Client: What surface of the target does this nanobody cover?

Consultant: A mostly helical patch on a putative transcriptional regulator from Acidilobus, where hydrophobic side chains lie alongside charged ones. Every structure and binding outcome here is computed, not measured.

Client: Here is the target: MNNARKQLQSPCEVAAREVMPSIRASIAYVLTTEMGLSKYEAARLLGLTPAAISNYLERKRGDKYFDQIVKDPRSMAMVKEAAGLVLVAWFNDKASQRFQYITCTICSSINEAAKRYGCQFLRSLGPAEGLKH

And the starting binder: QVQLVESGGGMVQPGGSLRLSCAASGFIVEKSFMSWVRRAPGKGPEWVSSIVYSEDLTLYADSVKGRFTISRDNAKNTLYLQMNSLKPEDTALYYCAKLYFEDLELRYDWGQGTQVTVSS

The predicted pose of the binder on its target:
Amino acid sequence: MNNARKQLQSPCEVAAREVMPSIRASIAYVLTTEMGLSKYEAARLLGLTPAAISNYLERKRGDKYFDQIVKDPRSMAMVKEAAGLVLVAWFNDKASQRFQYITCTICSSINEAAKRYGCQFLRSLGPAEGLKH
Amino acid sequence: QVQLVESGGGMVQPGGSLRLSCAASGFIVEKSFMSWVRRAPGKGPEWVSSIVYSEDLTLYADSVKGRFTISRDNAKNTLYLQMNSLKPEDTALYYCAKLYFEDLELRYDWGQGTQVTVSS
Repeated sequence: MNNARKQLQSPCEVAAREVMPSIRASIAYVLTTEMGLSKYEAARLLGLTPAAISNYLERKRGDKYFDQIVKDPRSMAMVKEAAGLVLVAWFNDKASQRFQYITCTICSSINEAAKRYGCQFLRSLGPAEGLKH
Repeated sequence: QVQLVESGGGMVQPGGSLRLSCAASGFIVEKSFMSWVRRAPGKGPEWVSSIVYSEDLTLYADSVKGRFTISRDNAKNTLYLQMNSLKPEDTALYYCAKLYFEDLELRYDWGQGTQVTVSS
């Protein structure tokens, strides 16, 4: 059986289906449980619906890698930074780029294809573009 | 009535230290999302640091990480920013900000700011 779509999927297409929901669930968890936002406030900040936030908090979505992310101190620290960037995005013009870098870094630590072949988004976002030595 | 009064700014040589204070009234700092934001001459606001009311979450901009420490004294209802290893690029007007939601929109209350000048 030949499935051309499955054979042509990029690491980011796999990540969008399998990893990113767990990253979003982790960020929603930090915003609500640790930072005390309501699901409506978290939804507003993340550009999601309150129903989507509820689905993430109830682990109906994003369950697959949630425990791996939150139990790893490095990825959890990055999730907390990402949640904080959402709060301060209004006066941090680099927040969007930094947020994408953080989420792609977590994804690369989990997604086997991105681990092996590298993540083109991480290279294009380059957190050190203006800060290299 | 929410009030934020920043103090502790001044002139300092590179490598020096300053401690900024933000005396708050009309709300409880311990139960609030508090931030330091700075504005350098000719530039827009730049987020520096935040502390979330749970106390186990402090956040720093990359440019200040390892040099600045945000803290609060709940008995005095006061927010602090300890600034070490100061650089000329840290020269700015530093504001204390209280973040809150109004009608599901994120809002900020600001103080008047305190000037920090780092020059040789």

Numbering sequentially, without an antibody scheme, how do they meet?

Consultant: The binder's CDR1 and CDR2 loops gather around target M35. CDR3 reaches target L37, the stretch from Y40 to L45, and L87, while the framework surrounds target F91. Each round modifies the best design so far, the parent.

Client: Does V to Y at position 52 compromise binding relative to the parent?

Consultant: No, it is predicted to match it. Valine and tyrosine both rest against target M35 from this CDR2 position, so the larger ring brings no evident benefit alone. The parent stays.

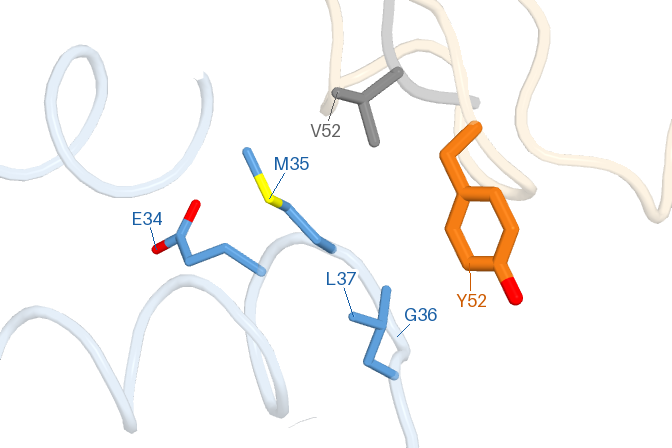
V to Y at binder position 52, with the old side chain gray, the new one orange, and target E34, M35 and L37 blue. The close-ups each come from a single predicted structure, whose polar contacts are dashed; the text counts only contacts that most of the models share.

Client: Does V to Y at position 52 with L to F at position 57 leave binding intact?

Consultant: Yes, and it improves predicted binding. Both CDR2 residues keep their partners: target M35 for Y52, and M35 and K80 for F57. Since Y52 alone is neutral, the phenylalanine probably fits that surface better than leucine, perhaps with the tyrosine's help. Both substitutions carry forward.

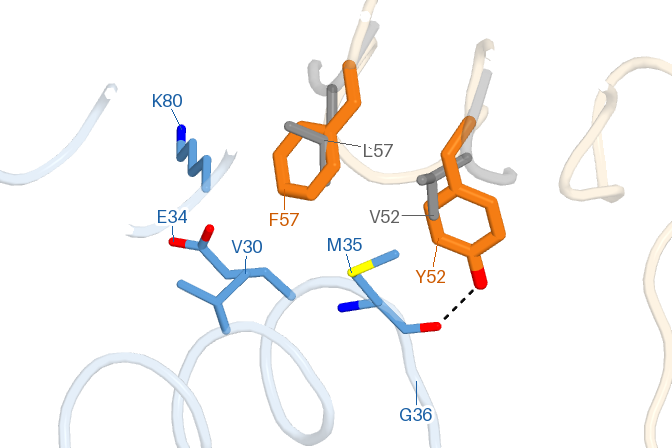
L to F at position 57 and V to Y at position 52, near target V30, M35 and K80.

Client: Is the variant with F to L at position 101 worse at binding than the parent?

Consultant: Yes, far worse in the prediction. In CDR3, F101 lies against target L37, E41 and L45; with leucine, the binder cannot be placed reliably. Leucine is hydrophobic too, which suggests that the ring's size and flat shape matter. F101 stays.

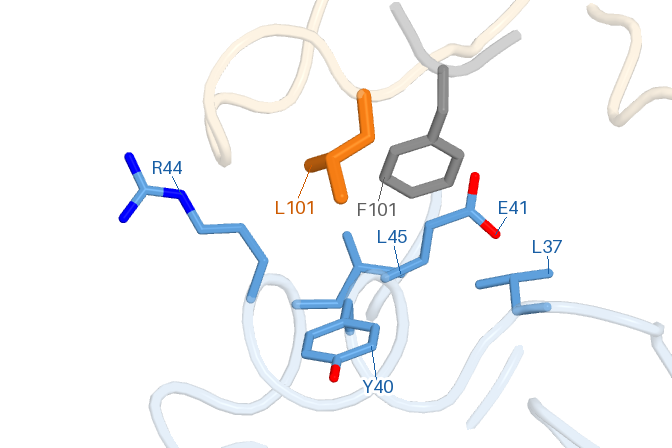
F to L at position 101, near target L37, E41 and L45.

Client: Does F to Y at position 57 compromise binding?

Consultant: No, its computed binding matches the parent's. Tyrosine keeps the contact with target K80 but loses M35, so that contact seems dispensable while an aromatic ring remains. The parent keeps F57.

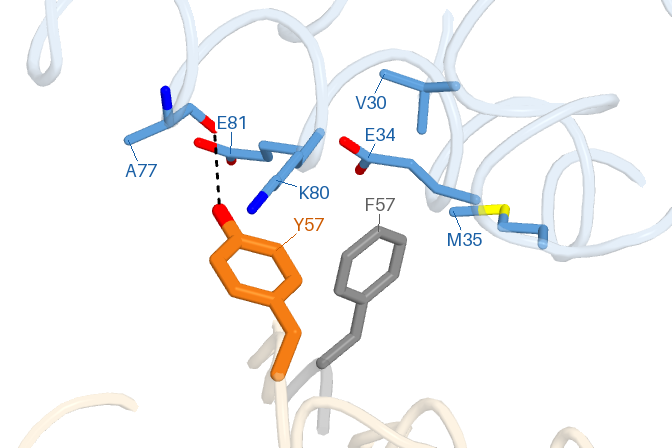
F to Y at position 57, near target M35, K80 and E81.

Client: Does F to I at position 33 with F to Y at position 101 leave binding intact?

Consultant: No, predicted binding is severely impaired. In the parent, CDR1's F33 touches target M35, L87 and V88, and F101 sits by target L37 and L45. The variant has no dependable bound arrangement and is dropped. Losing one ring or adding a hydroxyl to the other could be responsible.

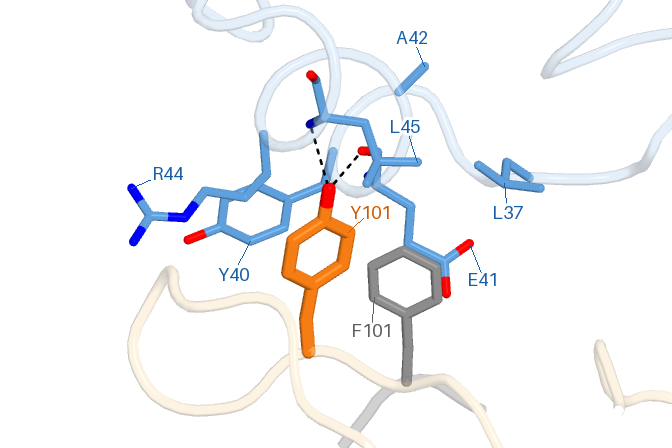
F to Y at position 101, near target L37, E41 and L45.

Client: Is the variant with L to D at position 104 a worse binder?

Consultant: Yes, it is expected to be worse. This CDR3 leucine leans on target Y40 and E41. Aspartate keeps Y40 and makes a backbone hydrogen bond to target R44, but loses E41, possibly through charge repulsion. Elsewhere, binder Y108 gains target W90, while binder W47 loses its backbone hydrogen bond with target F91 and binder F101 loses target L37. L104 stays.

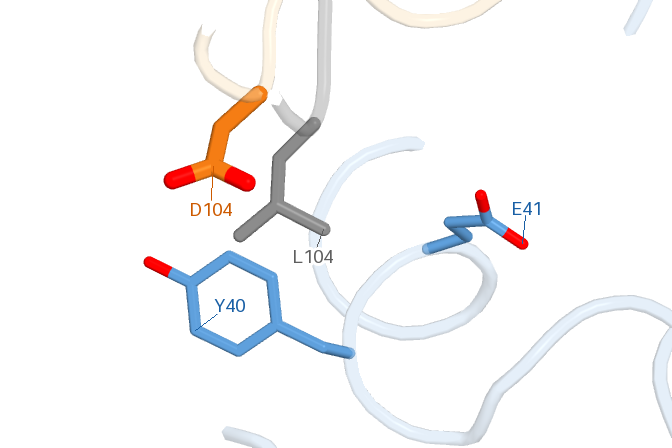
L to D at position 104, beside target Y40 and E41.

Client: Does F to Y at position 101 with E to Y at position 105 compromise binding?

Consultant: Yes, heavily, according to the prediction. The parent's E105, in CDR3, forms a salt bridge with target R44, which neutral tyrosine cannot reproduce. No credible complex emerges, but Y101 also adds a polar group near target L37 and L45, so the blame cannot be divided. Neither is kept.

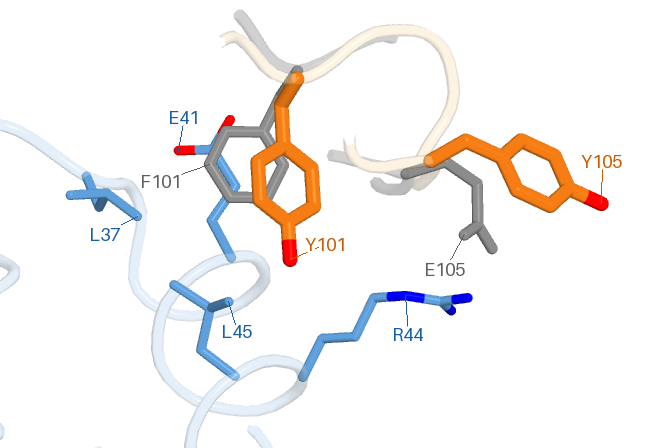
F to Y at position 101 and E to Y at position 105, near target L37, E41, R44 and L45.

Client: Does S to G at position 54 leave binding intact?

Consultant: Yes, modelled binding is essentially untouched. This CDR2 serine hydrogen-bonds to the backbone of target E34, whereas glycine makes no lasting contact. That bond apparently contributes little. The parent is unchanged.

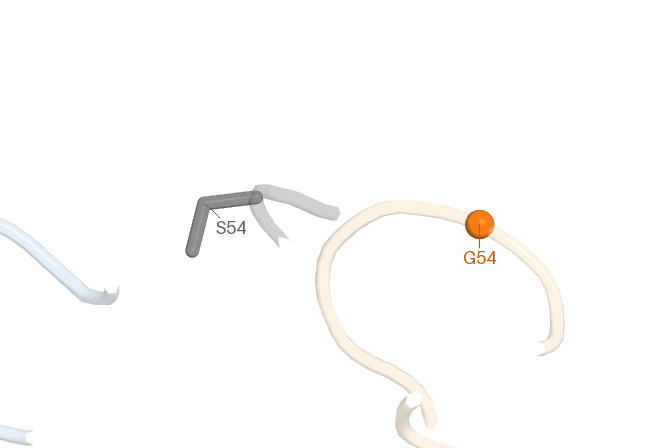
S to G at position 54, with the old binder laid onto the new pose and no target residue close enough to draw.

Client: Is the variant with F to D at position 57 and F to N at position 101 worse than the parent?

Consultant: Yes, its predicted binding is far worse. Small polar groups replace the rings that meet target M35 and K80 on one side and L37, E41 and L45 on the other, and the binder's placement becomes uncertain. Lost hydrophobic packing is the likely cause. Both are discarded.

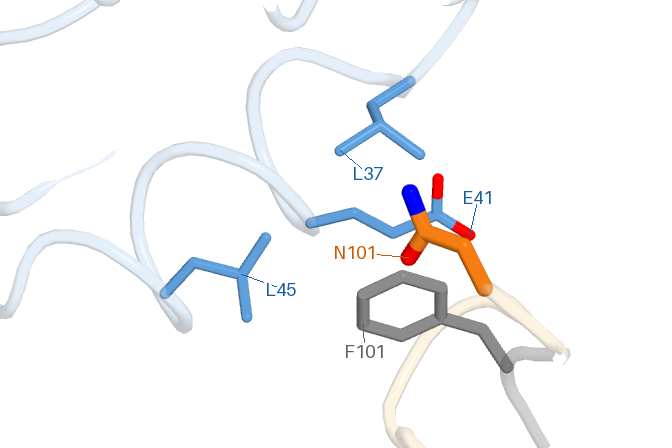
F to N at position 101, with the variant laid onto the earlier design's pose near target L37, E41 and L45.

Client: Does F to N at position 101 compromise binding by itself?

Consultant: Yes, the computed loss is large. Again no reliable complex forms, presumably because a short amide cannot cover target L37 and L45 as the ring does. This substitution alone could explain the previous round, leaving the effect of binder D57 unknown. F101 remains.

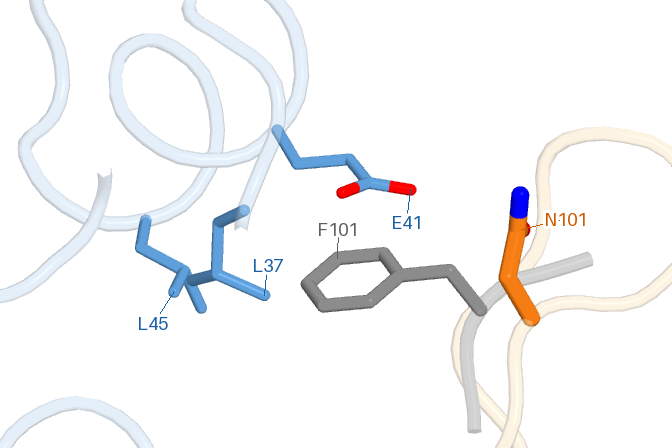
F to N at position 101, superimposed on the earlier design's pose beside target L37, E41 and L45.

Client: Does F to Q at position 57 leave binding intact?

Consultant: No, it impairs predicted binding. Glutamine holds target K80 but loses M35; binder W47 also loses its backbone bond to target F91, while binder Y108 picks up target W90. Tyrosine gives up M35 without penalty, so the missing ring is the likelier explanation. F57 stays.

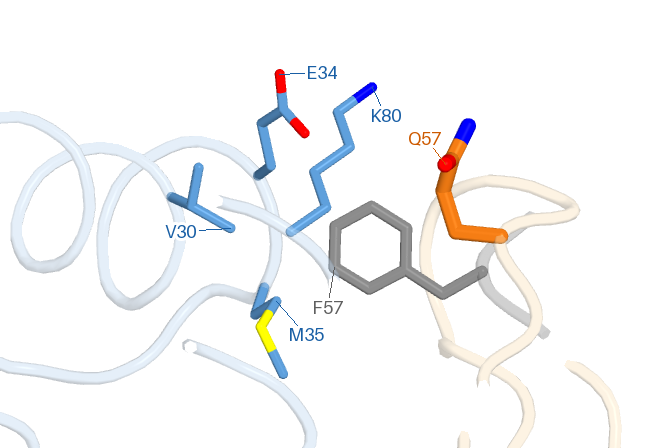
F to Q at position 57, near target V30, M35 and K80.

Client: Is the variant with S to I at position 54 and L to K at position 59 worse at binding?

Consultant: Yes, it is predicted to be far worse. Isoleucine cannot make serine's hydrogen bond to target E34, and lysine puts a charge where CDR2's L59 nestles against target E81 and G84. With no trustworthy bound structure, the two effects cannot be separated. The parent stands.

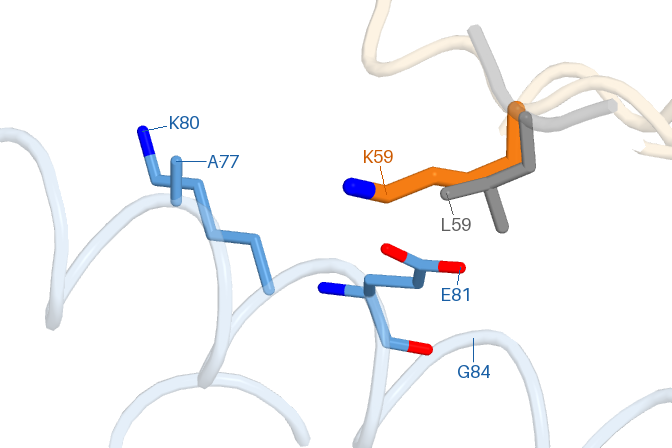
L to K at position 59, near target K80, E81 and G84.

Client: Does S to N at position 54 compromise binding?

Consultant: No, it matches the parent in the prediction. Asparagine, another small hydrogen-bond donor, reaches the backbone of target E34 just as serine does. With nothing gained, S54 stays.

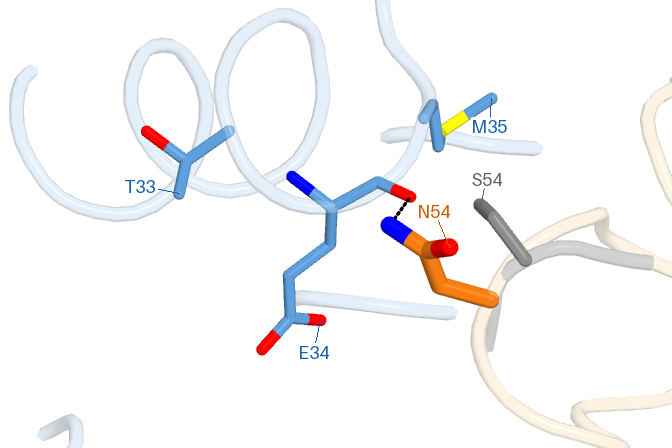
S to N at position 54, beside target T33, E34 and M35.

Client: Does S to Y at position 35 with Y to I at position 52 leave binding intact?

Consultant: No, modelled binding weakens. In CDR1, S35 only grazes target V88, whereas tyrosine presses against it; binder I52 still meets target M35. Binder F33 trades target V88 for L37, and binder Y108 gains target W90. Crowding at position 35 or losing the ring at 52 might explain the decline. Neither carries forward.

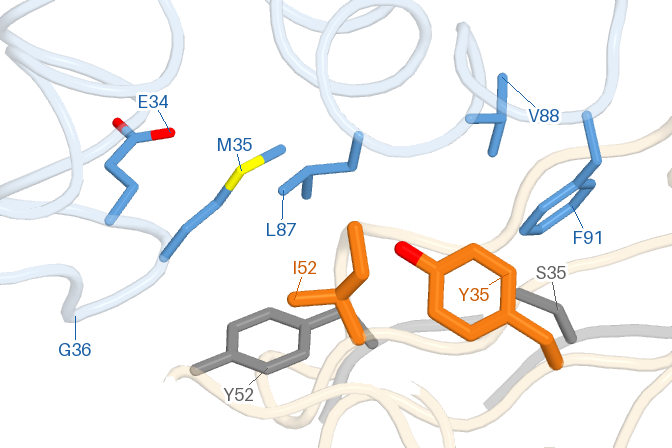
Y to I at position 52 and S to Y at position 35, near target M35, L87, V88 and F91.

Client: Is the variant with S to M at position 54 and F to W at position 101 a worse binder?

Consultant: Yes, the predicted drop is large. Methionine loses the bond to target E34. Tryptophan keeps target E41 and L45 but loses L37, and binder L104 comes away from target Y40 and E41. Since glycine at 54 sheds the same bond harmlessly, an oversized ring is the main suspect, though it is not tested alone. Both are dropped.

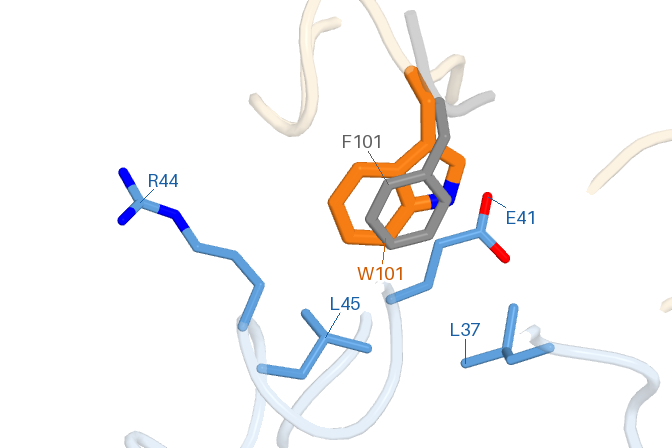
F to W at position 101, near target L37, E41, R44 and L45.

Client: Does S to I at position 35 compromise binding?

Consultant: No, it is a predicted improvement. Serine brushes target V88, and isoleucine lightly touches both V88 and F91. Meanwhile binder F33 loses target V88 and binder L104 loses target E41, so the contacts alone do not explain the gain. A medium-sized nonpolar side chain may simply suit these hydrophobic neighbours. I35 joins the parent.

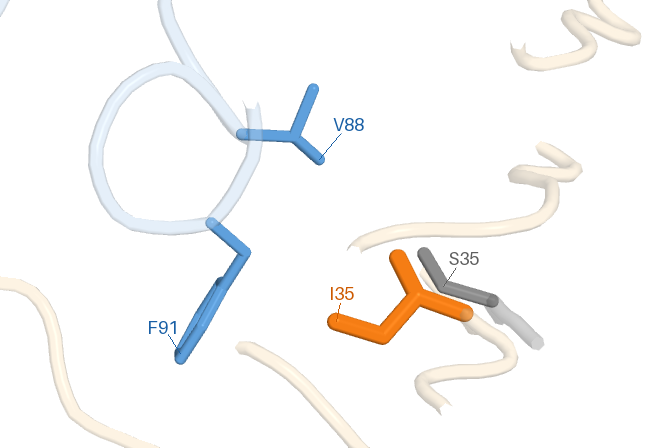
S to I at position 35, beside target V88 and F91.

Client: Does D to R at position 56 with L to I at position 59 leave binding intact?

Consultant: No, computed binding is impaired. Neither residue at CDR2 position 56 steadily engages the target, and isoleucine keeps leucine's contacts with target E81 and G84. The charge reversal might act indirectly, but the contacts offer no explanation. The parent stays.

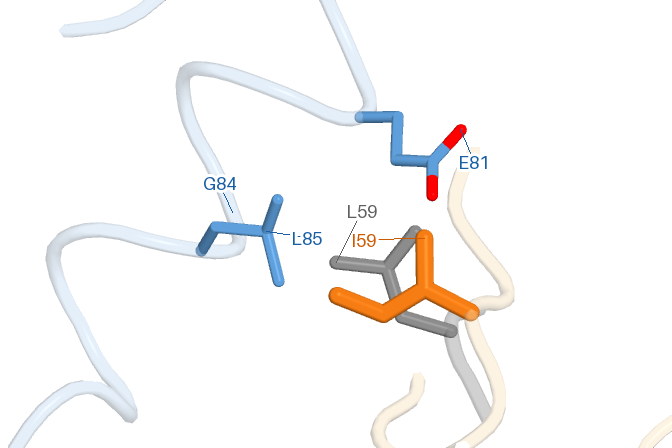
L to I at position 59, near target E81, G84 and L85.

Client: Is the variant with Y to P at position 53 and L to I at position 59 worse than the parent?

Consultant: No, it is predicted to bind better. Proline, like tyrosine, only skims target E34, though it may stiffen CDR2. Binder I59 adds target L85 to E81 and G84, binder W47 also reaches L85, and binder L104 regains target E41. Neither substitution is tested alone, so they share the credit, and both are kept.

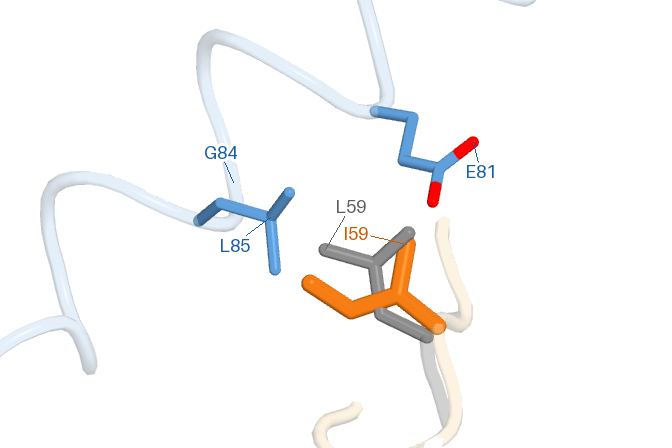
L to I at position 59, alongside target E81, G84 and L85.

Client: Which design is best overall?

Consultant: That one, carrying I35, Y52, P53, F57 and I59. It is predicted to bind far better than the start, with a confidently modelled interface: QVQLVESGGGMVQPGGSLRLSCAASGFIVEKSFMIWVRRAPGKGPEWVSSIYPSEDFTIYADSVKGRFTISRDNAKNTLYLQMNSLKPEDTALYYCAKLYFEDLELRYDWGQGTQVTVSS

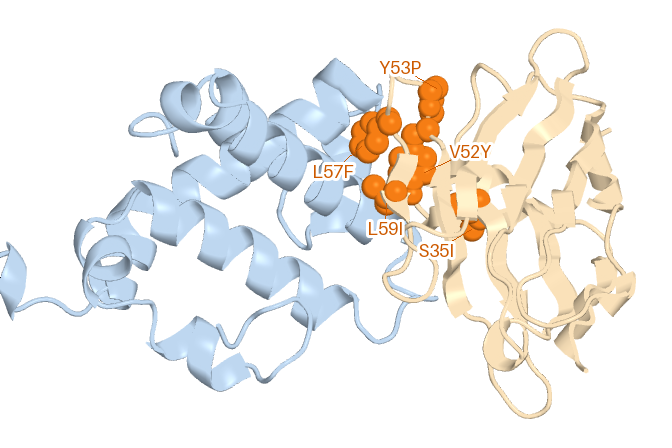
The whole final complex, with the target pale blue, the binder pale orange, and side chains that differ from the start as orange spheres.

Client: So what does this target want from a binder?

Consultant: The predictions most clearly favor phenylalanine at binder position 101, against target L37, E41 and L45. They also favor an aromatic ring at 57 by target K80 and a medium-sized hydrophobic residue at 35 by target V88. Binder Y52, on target M35, G84 and L87, is favored in combination with F57, as is I59, on target E81, G84 and L85, with P53. Position 54 accepts serine, glycine or asparagine.

The modelled interface also rests on binder V37, P45, W47, Y108 and W110 around target F91, and on binder E105 pairing with target R44, though no round isolates their contributions. The predictions argue against replacing F101, putting glutamine at 57, or bringing an acidic residue at 104 next to target E41. Overall, they favor hydrophobic side chains of closely matched size over added bulk or polarity.